# Reading a nanobody interface, mutation by mutation

The starting design is a 122-residue nanobody modelled against a helical, acid-rich patch of its target, an antibiotic biosynthesis monooxygenase from Solibacillus. All structures and binding effects here are computed, not measured, and may be mistaken.

Target: MFTVTNRICVKKGFGHKMAPAFIASKSLLNWDGFNKVEVNVCTQPEDHDEMNIMSYWDTLEQFESWRISDDFKAIHSRQASGSGESPVISNRVVISEIAGVLAK

Starting binder: QVQLVESGGGLVQAGGSLRLSCAASGRTISRYIMGWFRQAPGKERDIVAAISSSGRATYYADSVKGRFTISRDNAKNTVYLQMNSLKPEDTAVYYCNADPRYGPYFEAPQSWGQGTQVTVSS

This is the structural model for those sequences.
Amino acid sequence: MFTVTNRICVKKGFGHKMAPAFIASKSLLNWDGFNKVEVNVCTQPEDHDEMNIMSYWDTLEQFESWRISDDFKAIHSRQASGSGESPVISNRVVISEIAGVLAK
Amino acid sequence: QVQLVESGGGLVQAGGSLRLSCAASGRTISRYIMGWFRQAPGKERDIVAAISSSGRATYYADSVKGRFTISRDNAKNTVYLQMNSLKPEDTAVYYCNADPRYGPYFEAPQSWGQGTQVTVSS
Repeated sequence: MFTVTNRICVKKGFGHKMAPAFIASKSLLNWDGFNKVEVNVCTQPEDHDEMNIMSYWDTLEQFESWRISDDFKAIHSRQASGSGESPVISNRVVISEIAGVLAK
Repeated sequence: QVQLVESGGGLVQAGGSLRLSCAASGRTISRYIMGWFRQAPGKERDIVAAISSSGRATYYADSVKGRFTISRDNAKNTVYLQMNSLKPEDTAVYYCNADPRYGPYFEAPQSWGQGTQVTVSS
């Protein structure tokens, strides 16, 4: 199982404001191998907020199938067509294999 | 950096076929999602087809589904687009694209080829 995490730096105060947008699309729930997405907000830095959009996938091939789909393109087109100043400063995608889990 | 060179475009009558090739150099494409895009005059560049890094998952725009086939040969570092049953509306410059699957990527410039012209006459 893998995590695909988009680590986003946003203008101070926007982390919690933007979080609902990243779970608004219900189309992901229908994708084979998709498990969940979590949106984490870190407000510790004084001059920005940090967001981690962490998705959980059975395999990277299943993630890539979504990554190249119409569902992904629709989300991407909406973000690209936004007018005015974006609160996003930068982003970085990190892909990790889950090496172990301890859960209740 | 990956460098991409498209070839195989040309003039063809409606109903005909062409096979486009995208030769990559500088880096192996085995870690890249590869895509074909096209741009008609006065229009935006639109996705035509894409193929996962393993080659097992593919995407096709509705306008080309059933007529075009994307494939890759990672050993030859090459991506192909087989275009069958061509129509005048397929006339465009066709571009190859390499999308890193594990790197930072969000509206960042992708590696593009210089393009190859496809012209379909009626």

Numbering runs sequentially along each chain, not by an antibody scheme. The binder's CDR2 lies along target E61, E64, S65, I68 and D70. From CDR3, D99 and R101 form salt bridges with target R67 and E64. I33 of CDR1 rests on target E64, R67 and I68, and framework I47 on target K73.

Each step mutates the reference, the best binder so far, which is initially the starting design.

## Step 1: S54->Q, R56->D, Y105->T

Q: S54 grazes target E61, R56 forms a salt bridge with it, and Y105 brushes target R67. Would these mutations be expected to raise or lower binding?

A: Lower it, most likely, so the reference stays. No reliable pose emerges. Aspartate at 56 may repel E61, though three changes share the blame.

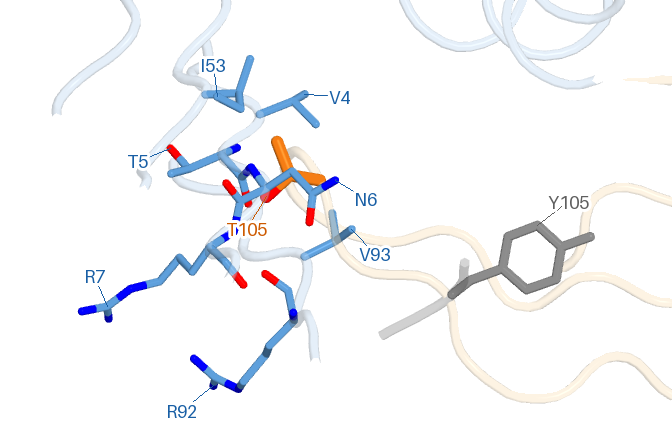
Y105->T overlaid on the reference pose near target N6, R92 and V93, with the old side chain gray, the new orange and the target blue. The close-ups each come from a single predicted structure, whose polar contacts are dashed; some don't hold up in repeat predictions, and the text doesn't count them.

## Step 2: S53->Y, P104->H, Y105->A

Q: S53 hydrogen-bonds to target E64 through backbone and side chain, P104 has no steady partner, and Y105 skims target R67. Could these mutations cost the binder some grip?

A: Yes, the predicted grip loosens, and they are dropped. The placement is uncertain; tyrosine may be too large for serine's spot.

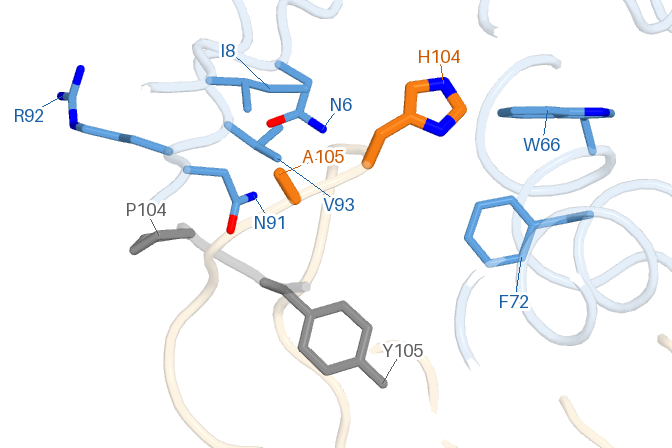
P104->H and Y105->A overlaid on the reference pose near target W66, F72 and N91.

## Step 3: A57->L, R101->N, F106->L

Q: A57 rests on target S65, R101 pairs with target E64, and F106 grazes target N6, Q79 and N91. Would these mutations make the binder better?

A: Probably not; it looks worse, and the reference stands. The model cannot place it with confidence. Giving up the salt bridge may contribute.

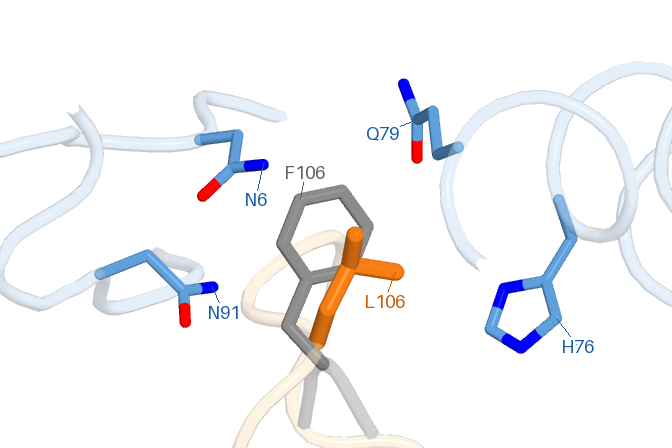
F106->L overlaid on the reference pose near target N6, Q79 and N91.

## Step 4: S52->T, Y105->H

Q: S52 leans on target E64, and Y105 just reaches target R67. Should these mutations raise or lower predicted binding?

A: Raise it, most likely, and this becomes the reference. T52 touches both glutamates and hydrogen-bonds to target E61, while H105 only skims target N91 and V93. Threonine, adding a methyl while keeping a hydroxyl, is the likelier contributor.

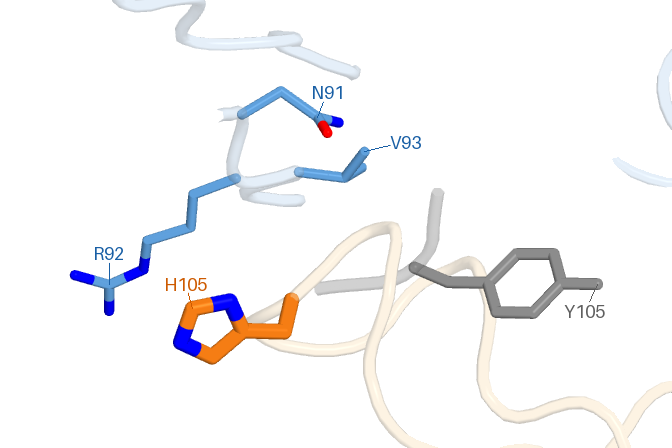
Y105->H near target N91, R92 and V93, with the old binder overlaid on the new pose.

## Step 5: S54->K, F106->N

Q: S54 now hydrogen-bonds to target E61, and F106 lies against target N91. Could these mutations weaken the grip?

A: No, the modelled grip tightens, and both are kept. K54 lies against E61 and bonds to it through the backbone; N106 has no steady partner. A positive charge plausibly suits this acidic patch, although no salt bridge appears.

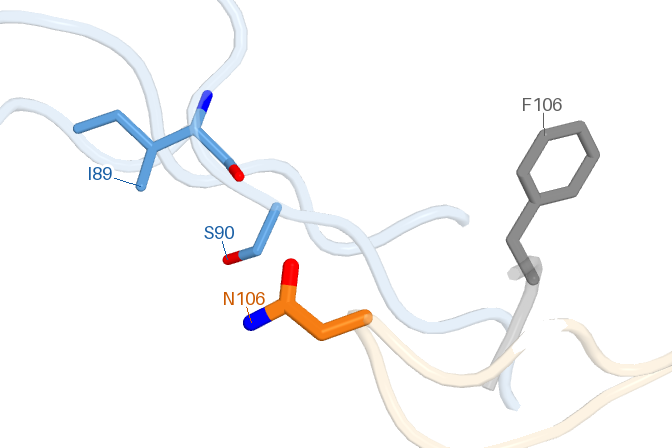
F106->N near target I89 and S90, with the old binder overlaid on the new pose.

## Step 6: S53->T, E107->R

Q: S53 holds target E64 with hydrogen bonds, while E107 has no steady contact. Would these mutations improve the binder?

A: Probably not; it looks far worse and is set aside. T53 keeps the bonds and adds packing against E64, and R107 finds no partner. The contacts do not explain the drop.

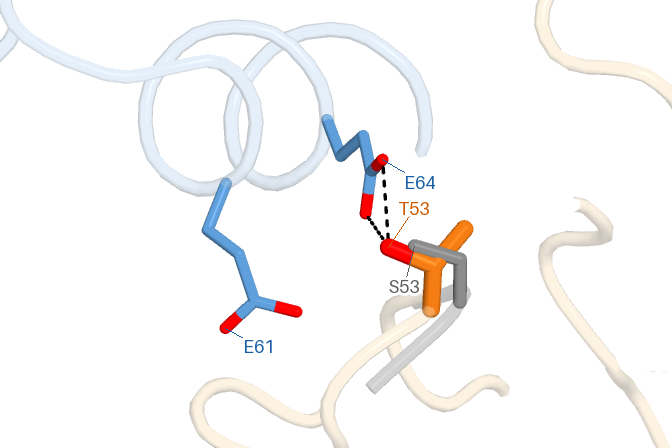
S53->T beside target E61 and E64.

## Step 7: S53->T, R101->I, E107->R

Q: S53 and R101 both engage target E64, the latter by a salt bridge, and E107 is unpaired. Which way should these mutations move binding?

A: Sharply down, the prediction says, so the reference holds. No dependable pose is found. Step 6 fared badly with R101 intact, so isoleucine need not be the cause.

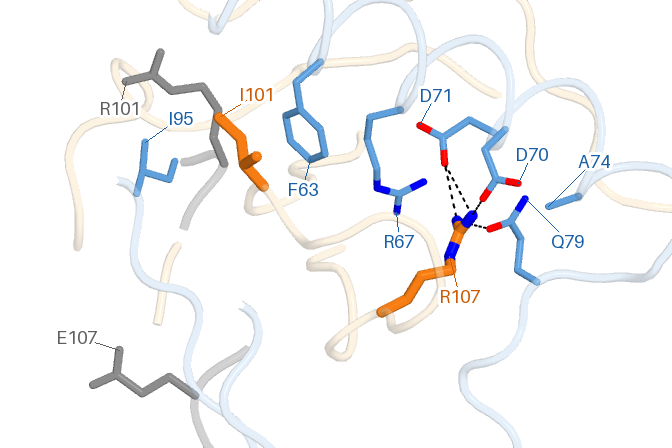
R101->I and E107->R with target F63, R67, D70 and I95.

## Step 8: T52->E, S53->Q, Y59->W

Q: T52 and S53 bond to target E61 and E64; Y59 lies across target I68, D70 and K73, bonding to D70. Could these mutations cost some grip?

A: Yes, the predicted grip loosens greatly, and none is kept. The pose is unresolved. Glutamate may repel the target's acids, and tryptophan lacks tyrosine's hydroxyl.

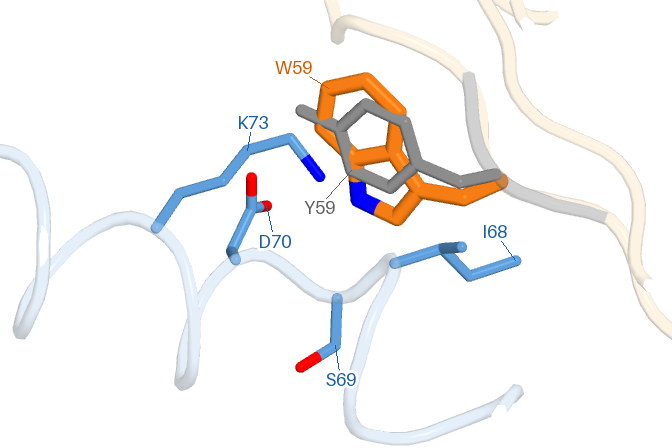
Y59->W overlaid on the reference pose near target I68, D70 and K73.

## Step 9: I33->K, S53->H, K54->H

Q: I33 sits on target E64, R67 and I68, S53 bonds to E64, and K54 to target E61. Would these mutations make a better binder?

A: Probably not; it looks far worse, with no convincing placement, and is discarded. Lysine near R67 could be unwelcome, as could a ring at 53.

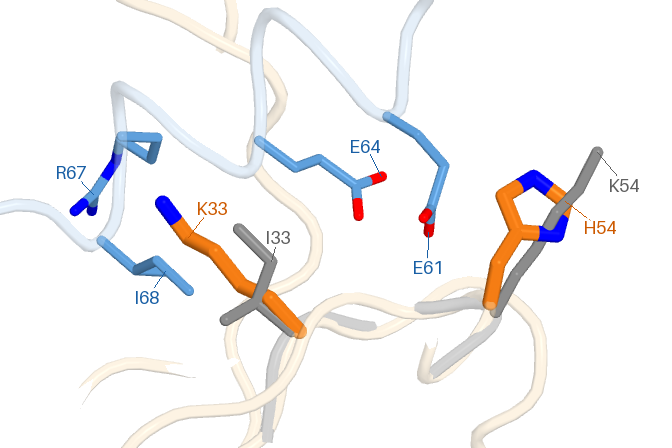
I33->K and K54->H overlaid on the reference pose near target E61, E64, R67 and I68.

## Step 10: S53->D, R56->Q

Q: S53 bonds to target E64, and R56 rests against target E61. Would these mutations be expected to raise or lower binding?

A: Lower it greatly, most likely, leaving the reference in place. The model settles on no pose. Adding an acid and removing a base beside two glutamates is probably unfavorable.

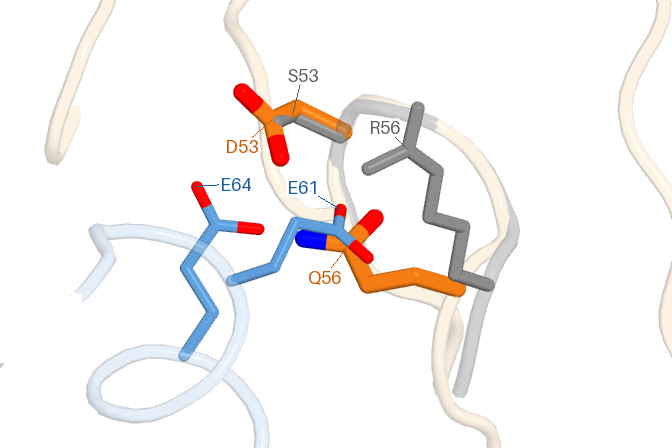
S53->D and R56->Q overlaid on the reference pose near target E61 and E64.

## Step 11: A57->Y, H105->D, E107->R

Q: A57 now only grazes target S65 and I68, H105 rests on target N91, and E107 lacks a partner. Could these mutations loosen the grip?

A: No, the predicted grip tightens, and this is the new reference. Y57 spreads over target E61, Q62 and S65, though R56 stops packing against E61. D105 has no steady contact, and R107 meets target R92 despite their like charges. The ring's broad coverage may explain the gain.

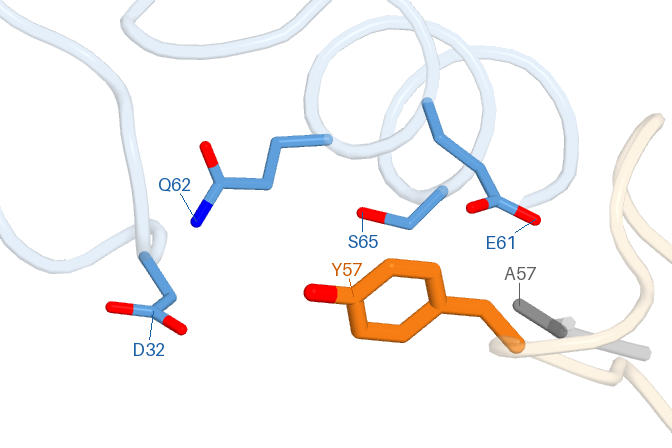
A57->Y beside target E61, Q62 and S65.

## Step 12: K54->L, Y57->T, R107->F

Q: K54 holds target E61, Y57 covers target E61, Q62 and S65, and R107 touches target R92. Would these mutations improve the binder?

A: Probably not; it looks worse, so the reference stays. The pose shifts. T57 bonds to E61 and S65, and F107 meets target N91, but L54 hardly reaches E61. Binder positions 54 to 56 lose their backbone bonds to E61, and N106 its bond to target V93, which may outweigh the gains.

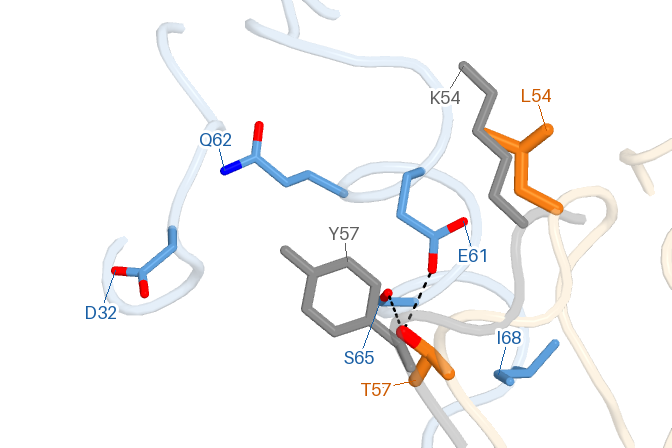
Y57->T and K54->L beside target E61, Q62 and S65.

## Step 13: S53->Y, Y57->I

Q: S53 bonds to target E64, and Y57 spans target E61, Q62 and S65. Should these mutations raise or lower predicted binding?

A: Lower it a great deal, most likely, and neither is kept. No trustworthy pose appears. Crowding at 53 and losing the ring at 57 are both suspects.

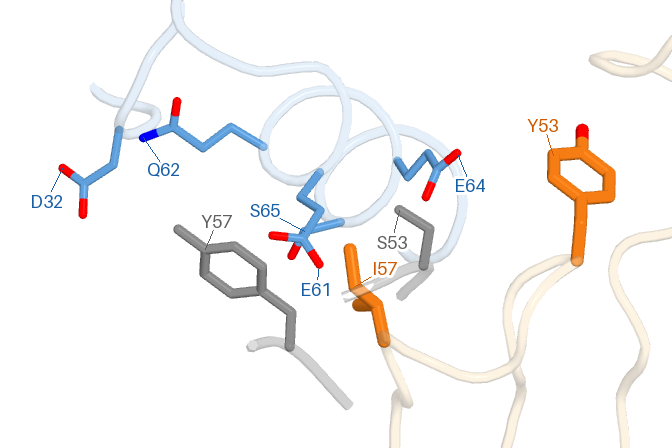
Y57->I and S53->Y beside target E61, Q62, E64 and S65.

## Step 14: Y32->K, S53->T, R101->I

Q: Y32 has no steady contact, S53 bonds to target E64, and R101 now sits near the like-charged target R67. Could these mutations cost some grip?

A: No, the computed grip tightens, and all three carry forward. K32 is unpaired, T53 adds packing on E64, and I101 nestles against target R67 and V93. Binder Y102 gains a bond to E64, while I33 lets go of target R67 and I68. Replacing repulsion with nonpolar contact may help. T53 and I101 also appeared in step 7, so their value seems to depend on the surrounding sequence.

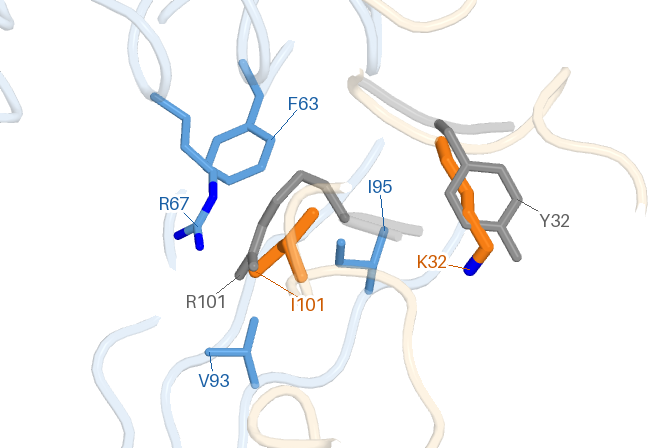
R101->I and Y32->K with target F63, R67, V93 and I95.

## Step 15: T52->S, Y57->W, Y59->V

Q: T52 bonds to target E61, Y57 covers target E61, Q62 and S65, and Y59 bonds to target D70. Would these mutations make the binder better?

A: Probably not; it looks far worse and is dropped. Its position is uncertain. Valine can supply neither the reach nor the hydroxyl of Y59, which may matter.

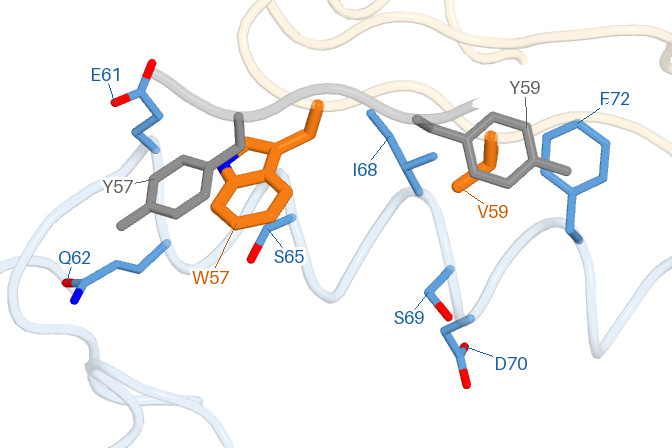
Y59->V and Y57->W beside target E61, S65, I68 and D70.

## Step 16: G55->R, R56->Y

Q: G55 and R56 each bond to target E61 through the backbone. Would these mutations be expected to raise or lower binding?

A: Lower it, most likely, so the reference stands. Y56 keeps its bond and binder T53 gains one, but R55 only brushes E61, and T52 no longer packs against it. The loop may need glycine's flexibility.

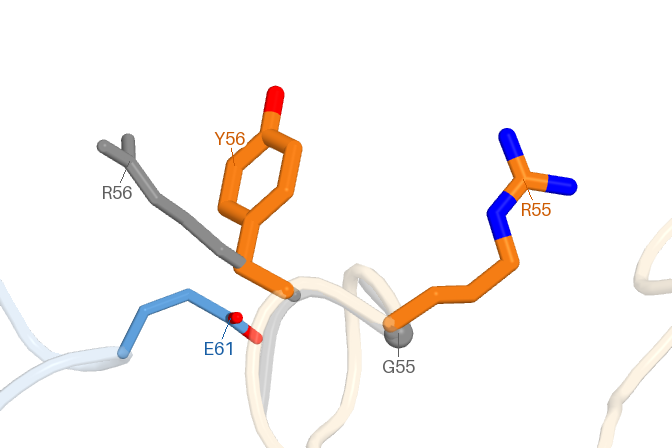
R56->Y and G55->R beside target E61.

## What this target wants

The best design comes from step 14. It has a confidently modelled interface and is predicted to bind far better than the start.

Final binder: QVQLVESGGGLVQAGGSLRLSCAASGRTISRKIMGWFRQAPGKERDIVAAITTKGRYTYYADSVKGRFTISRDNAKNTVYLQMNSLKPEDTAVYYCNADPIYGPDNRAPQSWGQGTQVTVSS

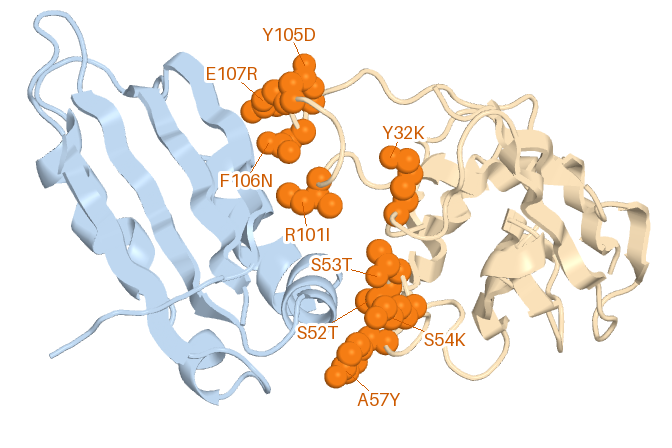
The final complex, with the target pale blue, the binder pale orange and side chains that differ from the start as orange spheres.

The predictions favor a CDR2 wrapped around target E61 and E64: small hydroxyl side chains at 52 and 53, and K54, G55 and R56 offering backbone hydrogen bonds. They favor tyrosines at 57 and 59, covering the helical surface and bonding to target D70.

In CDR3, the favored design pairs D99 with target R67, sets nonpolar I101 against target R67 and V93, and lays Y102 across target L60, E64 and I95. N106 and R107 bond to the target strand at V93 and N91.

The predictions discourage acids at 52, 53 or 56, bulk at 53, and replacing G55 or either CDR2 tyrosine. Every mutation came with others, so these preferences remain inferences.